# Nanobody mutants against an OmpR/PhoB-type domain

The target is an OmpR/PhoB-type domain-containing protein from Bacillales.

Target sequence: MYLDKDCYLDVSQEVLVKRGLRIHFSRIQFRILERLAQDICRPVSSEEIIAYAWGPHSLVSKDELYVYINRIRNRLEDNPKKPKYLLSVRGYGYILFQRVKDTDLLKKH

Starting nanobody, numbered sequentially along the chain: EVQLLESGGGEVQPGGSLRLSCAASGFTVRNNYMSWYRQAPGKQREWVSTIAPSGGIQYAESVKGRFTISRDNAKNTLYLQMSSLRAEDTAVYYCANLSLYIDPELDMIIAVYYWGQGTLVTVKP

Computed backbone of the complex, before any changes:
Amino acid sequence: MYLDKDCYLDVSQEVLVKRGLRIHFSRIQFRILERLAQDICRPVSSEEIIAYAWGPHSLVSKDELYVYINRIRNRLEDNPKKPKYLLSVRGYGYILFQRVKDTDLLKKH
Amino acid sequence: EVQLLESGGGEVQPGGSLRLSCAASGFTVRNNYMSWYRQAPGKQREWVSTIAPSGGIQYAESVKGRFTISRDNAKNTLYLQMSSLRAEDTAVYYCANLSLYIDPELDMIIAVYYWGQGTLVTVKP
């Protein structure tokens, strides 16, 4: 799955290929990305992400999820404070954007 | 202030058509991800369709070929043209907007999801 021209998420190999470099994620980090990618460009609630990544009976808090989101951003984003792909959705959860579609579909106006 | 106002719901026979509208204010429809969701009685809210700022369009599998999302940027309005309606399409339909802004506490870009009040679509048996 391409997130951008030079940014590819390989779900089967559990890696990010960014500008030709392979970046591995921990199992939990990858499951978070995998859940978000299933609903690419649509928000996923924190509760759904936690249930997918740690299991439906997990006691993992939203604060702990936030720590993992930040670790993912540090590897995924060019600037983690100005994310292009992995955004927080206030009061709800998180969203993974696919910029390749937007770039490829932008036409003259 | 972001506001979303849905209209165009009503009762319709199976196989019929309706067009839903969502008048937006406080933001520009063209520059935002705009979506339709629906919620049938006793069920969770489900995604129906999204139009991206680029004009990219996605549909839920259950509505592909029957529903068409569109926007009129001059009127700042989102539409959902529904055709070949079925009983399972009976739901309250919601317009949703995903807006981006800088969170001053985190000094980072975040998203905020806004919802309308909904418009009821009933497909009679």
């Amino acid at each position: 799955m391409y997130l951008d021209k030079d940014c590819y998420l390989d779900v089967s190999q559990e890696v990010l290929v960014k500008r030709g470099l392979r970046i591995h994620f921990s199992r939990i980090q990858f499951r978070i990305l995998e859940r978000l990618a299933q609903d690419i460009c649509r928000p996923v609630s924190s509760e759904e992400i936690i249930a997918y990544a740690w299991g439906p009976h997990s006691l993992v808090s939203k604060d702990e999820l936030y720590v993992y989101i930040n670790r993912i951003r540090n590897r995924l984003e060019d600037n983690p404070k100005k994310p292009k792909y992995l955004l927080s959705v206030r009061g709800y959860g998180y969203i993974l954007f696919q910029r390749v579609k937007d770039t490829d579909l932008l036409k003259k106006h | 202030e972001v506001q979303l106002l849905e209209s165009g719901g009503g009762e319709v026979q199976p196989g019929g058509s309706l067009r839903l509208s969502c008048a937006a204010s406080g933001f520009t429809v063209r520059n935002n991800y705009m979506s339709w969701y629906r919620q049938a009685p006793g069920k969770q809210r489900e995604w129906v369709s999204t139009i991206a700022p680029s004009g990219g369009i996605q549909y839920a599998e259950s509505v592909k070929g029957r529903f068409t999302i569109s926007r009129d940027n001059a009127k700042n309005t989102l539409y959902l043209q529904m055709s070949s309606l079925r009983a399972e399409d009976t739901a309250v339909y919601y317009c949703a907007n995903l807006s981006l802004y800088i969170d001053p506490e985190l000094d980072m870009i975040i998203a905020v999801y806004y919802w309308g009040q909904g418009t009821l679509v009933t497909v009679k048996p």

All structures and binding effects here are computed rather than measured, and may be mistaken.

(1) What is the expected binding outcome of Ala111Asp? Probably greatly diminished binding. In the nanobody's CDR3, Ala111 forms backbone-to-backbone hydrogen bonds with target Ser88 and Arg90 and rests against Val89. The mutant has no reliable modelled pose, suggesting that a larger, charged group fits poorly where the backbones meet.

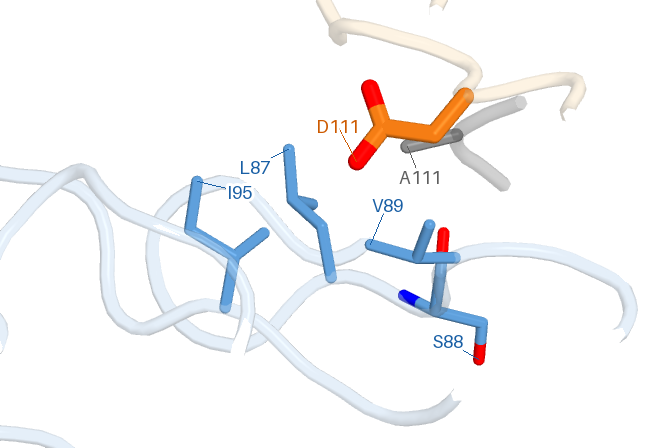
Ala111Asp near target Ser88 and Val89, with the old side chain gray, the new one orange and target residues blue. Here and below, any dashes link polar atoms that lie close in one sampled model; the text counts only contacts that most of the models share.

(2) Claim: the Gln58Tyr mutant binds better than the working design, still the starting sequence. Agree or disagree? Disagree; it is predicted to bind worse. Gln58 in CDR2 only grazes target Ile40 and Arg42. With tyrosine the complex cannot be placed confidently, so the contacts leave the loss unexplained.

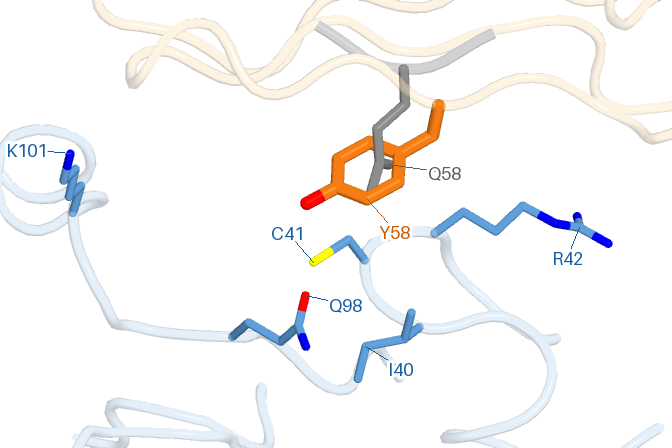
Gln58Tyr near target Ile40, Cys41 and Arg42.

(3) Is Ala111Trp deleterious to binding? Yes, severely so in the prediction. Alanine's close fit along target Ser88, Val89 and Arg90 gives way to an uncertain pose. Tryptophan is uncharged, so size may be the problem it shares with aspartate.

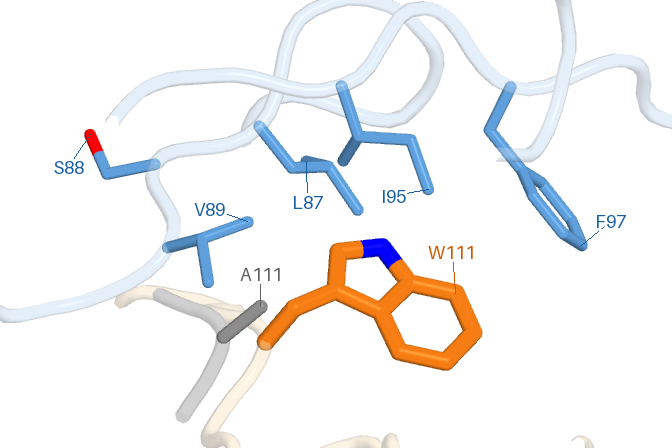
Ala111Trp near target Ser88, Val89 and Phe97.

(4) How is Ser54Ala expected to affect binding? Probably very little. Ser54 in CDR2 lies against target Leu105, whereas alanine makes no lasting contact. That contact seems to matter little in this pose, and serine stays.

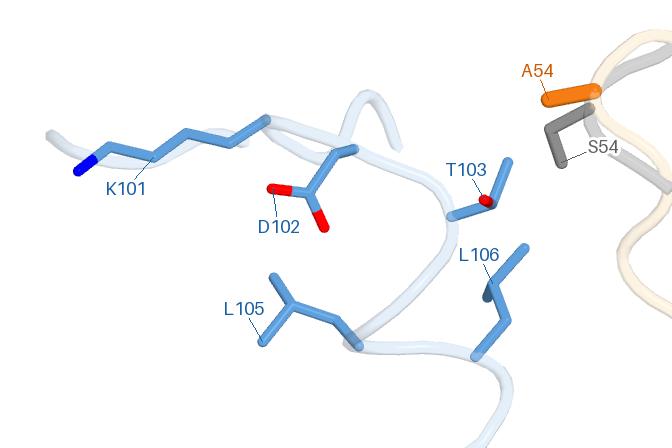
Ser54Ala near target Asp102 and Leu105.

(5) Claim: Tyr101Glu improves on the working design. Agree or disagree? Agree; predicted binding is better, and the change is carried forward. Neither residue at this CDR3 position touches the target consistently, so direct contacts do not explain the gain. Longer-range attraction to target Arg90 is one possibility.

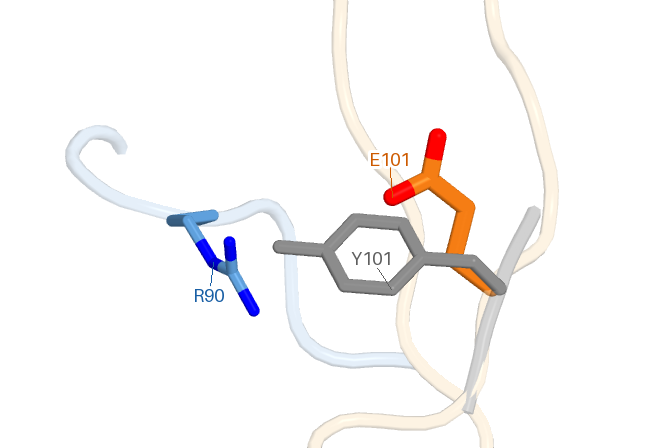
Tyr101Glu with target Arg90.

(6) Does Met108Trp harm binding? Yes, it is predicted to be strongly deleterious. Met108 in CDR3 leans on target Arg73 and Lys81, while tryptophan keeps only Lys81. The pose shifts: nanobody Leu100 reaches target Leu105, but nanobody Ile109 loses its backbone hydrogen bond to target Lys81 and its packing against Lys82. The bulky ring may displace this part of the loop.

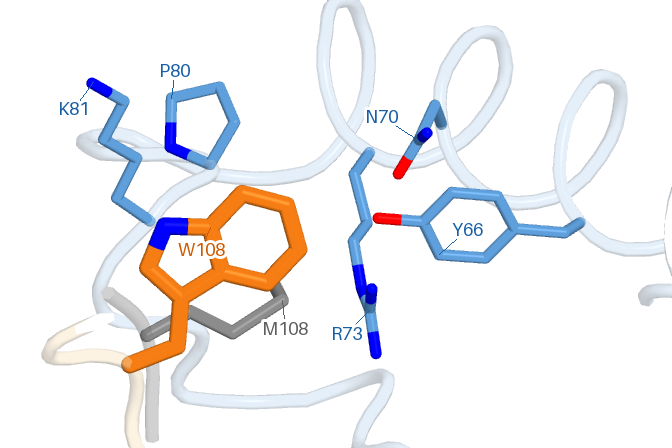
Met108Trp near target Arg73, Pro80 and Lys81.

(7) What binding outcome is expected of Met108Thr? Probably diminished binding. Threonine trades methionine's packing against target Arg73 and Lys81 for a hydrogen bond to the Lys81 backbone. The pose moves, and nanobody Ile109 again loses its hold on target Lys81 and Lys82, a cost the new bond apparently cannot repay.

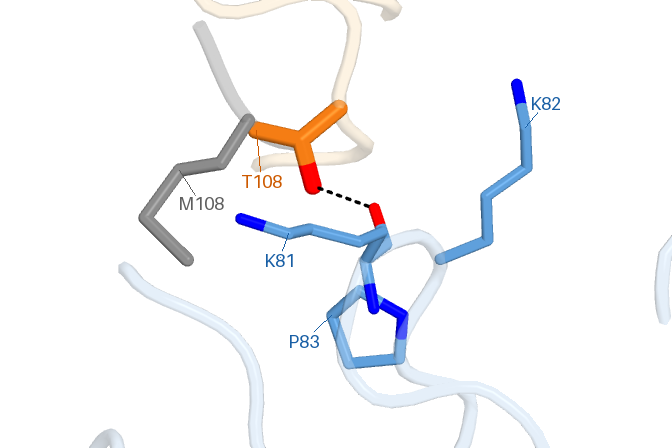
Met108Thr near target Lys81, Lys82 and Pro83, with the old binder laid onto the new pose.

(8) Claim: the Leu100Val mutant is a better binder than the working design. Agree or disagree? Agree; it is predicted to bind far better and becomes the working design. Leucine at this CDR3 position contacts only target Leu87. In a shifted pose, valine nestles among target Leu87, Phe97, Leu105 and Leu106, and its backbone hydrogen-bonds to that of Lys107. Nanobody Tyr33 and Ser54 gain hydrogen bonds to target Asp102, and Tyr33 also meets target Leu105. The shorter side chain plausibly lets this hydrophobic patch close around it.

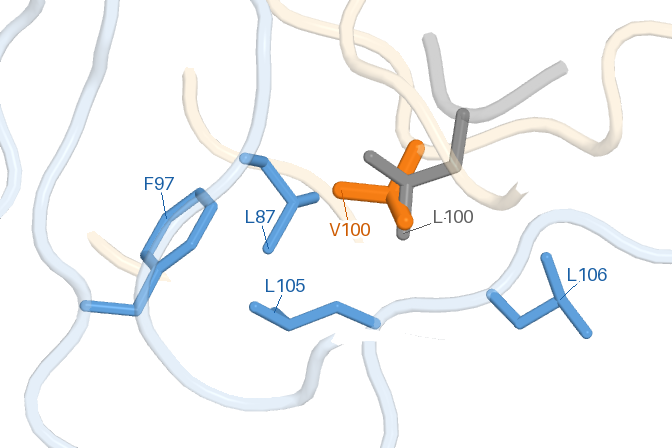
Leu100Val with target Leu87, Phe97, Leu105 and Leu106.

(9) Is Met108Tyr deleterious? Yes, the computed loss is large. Tyrosine touches target Lys81, as methionine does. Nanobody Ile110 and Tyr113 pick up target Ser88 and Tyr92 respectively, while nanobody Tyr33 loses target Leu105. Together with the tryptophan and threonine mutants, this suggests that methionine's flexible, unbranched chain suits the site.

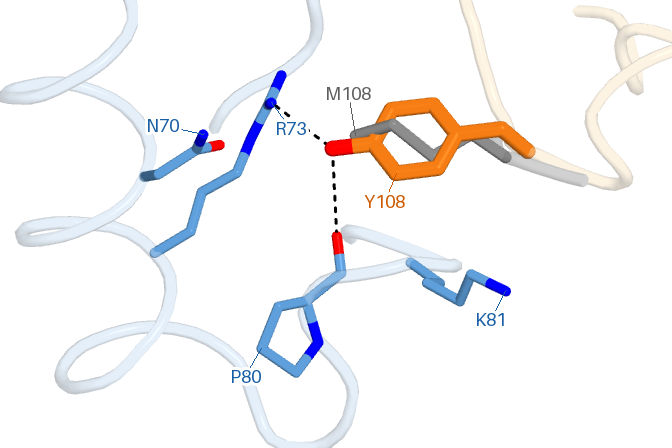
Met108Tyr near target Arg73, Pro80 and Lys81.

(10) What is the expected effect of Asp103Gly? Probably much weaker binding. Asp103 in CDR3 forms a salt bridge with target Arg90, and the glycine mutant has no dependable pose. Losing the charge pair and loosening the loop could both contribute.

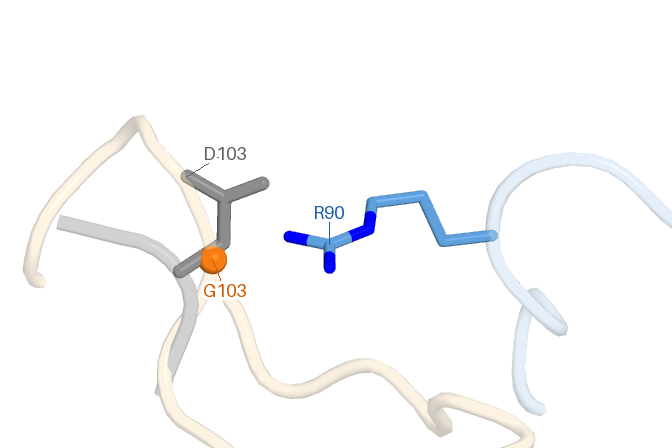
Asp103Gly with target Arg90.

(11) Claim: Leu106Ile in the nanobody improves binding. Agree or disagree? Disagree; the prediction is about equal, and leucine stays. Either side chain at this CDR3 position merely brushes target Lys81, which is probably why moving the branch matters little.

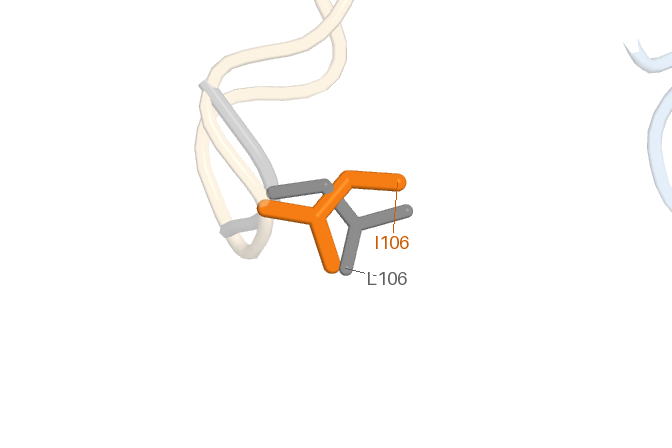
Leu106Ile, with no target residue close enough to be drawn.

(12) Is Ser54Thr detrimental to binding? Yes, predicted binding weakens. Ser54 now hydrogen-bonds to target Asp102 through both backbone and side chain, whereas threonine only skims Asp102 and Thr103. Nanobody Val100 also loses target Leu106, although nanobody Tyr113 gains target Tyr92. Threonine retains a hydroxyl, so its extra methyl group may spoil the bonding geometry.

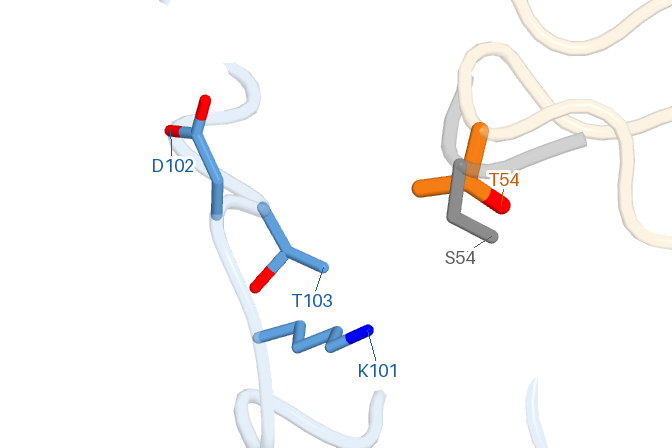
Ser54Thr near target Lys101, Asp102 and Thr103.

(13) What should Ile110Leu do to binding? Probably diminish it sharply. Ile110 in CDR3 sits against target Arg90. Leucine keeps that contact and adds target Ser88, while nanobody Asp107 gains a salt bridge to target Lys82 and nanobody Tyr113 reaches target Tyr92. These additions do not explain the decline: more contacts need not mean better predicted binding.

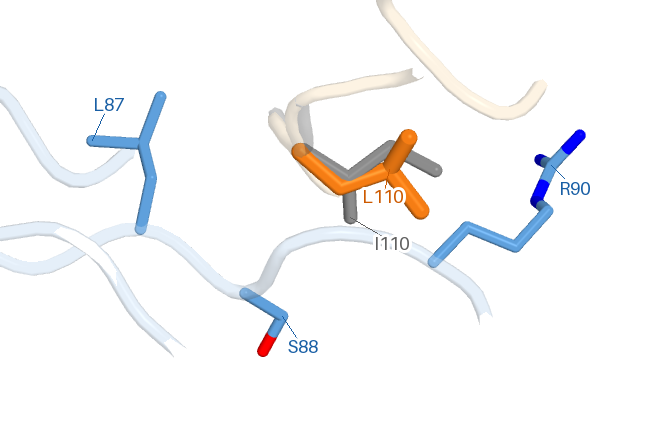
Ile110Leu near target Leu87, Ser88 and Arg90.

(14) Claim: Ala52Ser outperforms the working design. Agree or disagree? Agree; it is expected to bind better, and the change is kept. Ala52 in CDR2 hardly reaches target Asp102, but serine hydrogen-bonds to it, and nanobody Pro53 now settles against it too. A small hydroxyl-bearing side chain seems well matched to this carboxylate.

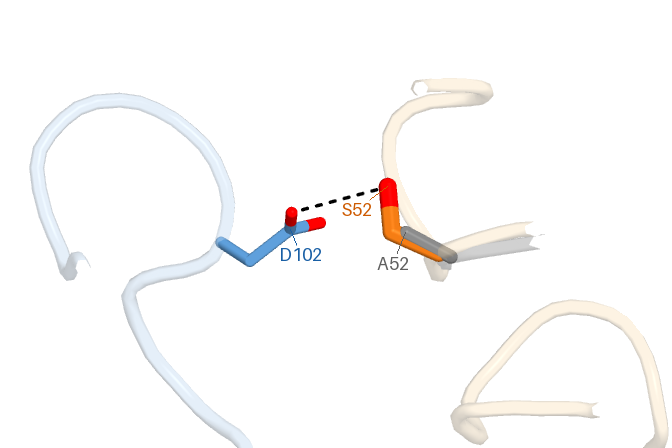
Ala52Ser with target Asp102.

(15) Is Ser54Tyr deleterious to binding? Yes, heavily so in the model. Serine touches target Lys101 and hydrogen-bonds to Asp102, while tyrosine lies against target Val100 instead. Nanobody Ser52 and Pro53 lose their hold on target Asp102, and nanobody Tyr33 loses target Leu105. The ring is probably too large for this compact network.

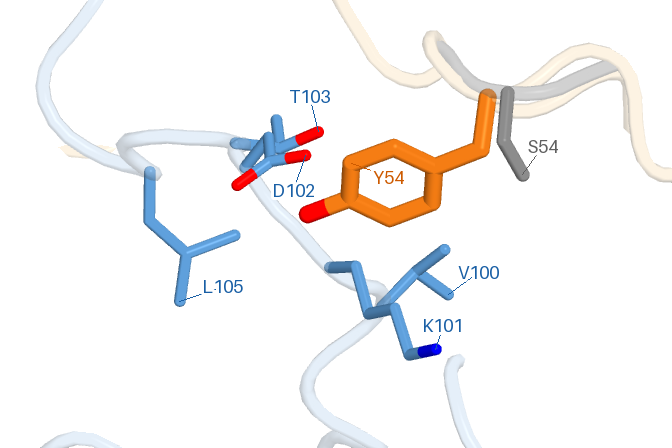
Ser54Tyr near target Val100, Lys101 and Asp102.

(16) What is the expected binding outcome of Tyr33Asp? Probably far weaker binding. Tyr33 in CDR1 covers target Cys41, Phe97 and Leu105, whereas aspartate finds no stable partner. Nanobody Gln58 gains a hydrogen bond to target Arg42, but nanobody Ser52, Pro53 and the Ser54 backbone lose their links to target Asp102. A short, charged side chain likely suits neither the nonpolar patch nor the acidic residue beside it.

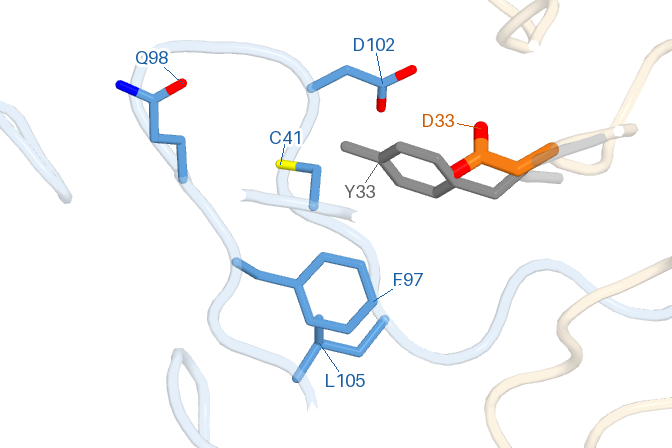
Tyr33Asp near target Cys41, Phe97, Asp102 and Leu105.

(17) Claim: Ala111Asp improves the current working design. Agree or disagree? Disagree; it is predicted to bind far worse. Alanine still pairs with the backbone of target Ser88 and Arg90 and touches Val89, while aspartate again leaves the pose uncertain. Gains elsewhere apparently do not make this position more tolerant.

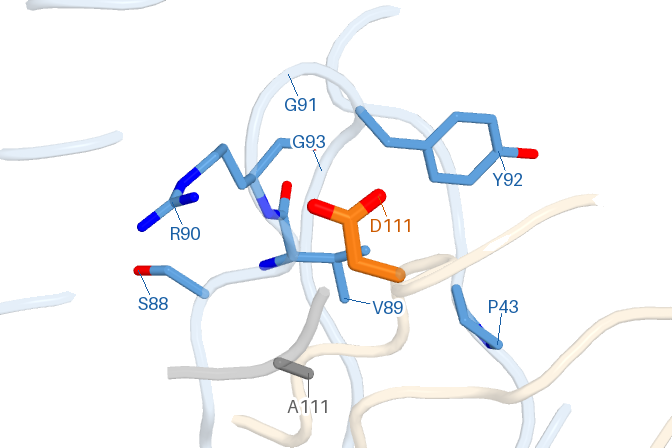
Ala111Asp laid onto the earlier design's pose, near target Ser88, Val89 and Arg90.

The best design overall is Ala52Ser + Leu100Val + Tyr101Glu, predicted to bind far better than the start, with a confidently modelled interface.

Final sequence: EVQLLESGGGEVQPGGSLRLSCAASGFTVRNNYMSWYRQAPGKQREWVSTISPSGGIQYAESVKGRFTISRDNAKNTLYLQMSSLRAEDTAVYYCANLSVEIDPELDMIIAVYYWGQGTLVTVKP

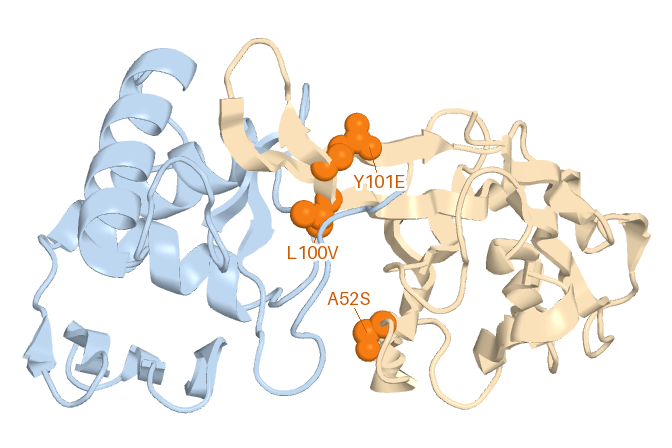
The whole final complex, with the target pale blue, the nanobody pale orange and side chains that differ from the start as orange spheres.

Against this target, the predictions favor a CDR3 that lies backbone to backbone with its partner: nanobody Val100 with target Lys107, Ile109 with target Lys81, and Ala111 with target Ser88 and Arg90. In that loop they prefer a tiny alanine at 111, a compact valine at 100 for the hydrophobic patch, a flexible methionine at 108 and an aspartate at 103 for target Arg90. Glutamate at 101 and isoleucine at 110 are also favored, for less clear reasons.

Outside CDR3, they favor an aromatic Tyr33 over target Cys41, Phe97 and Leu105, and small serines at 52 and 54 that hydrogen-bond to target Asp102. In the nanobody, they argue against bulk or negative charge at 111, aromatic rings or threonine at 54 and 108, aspartate at 33, tyrosine at 58, glycine at 103 and leucine at 110.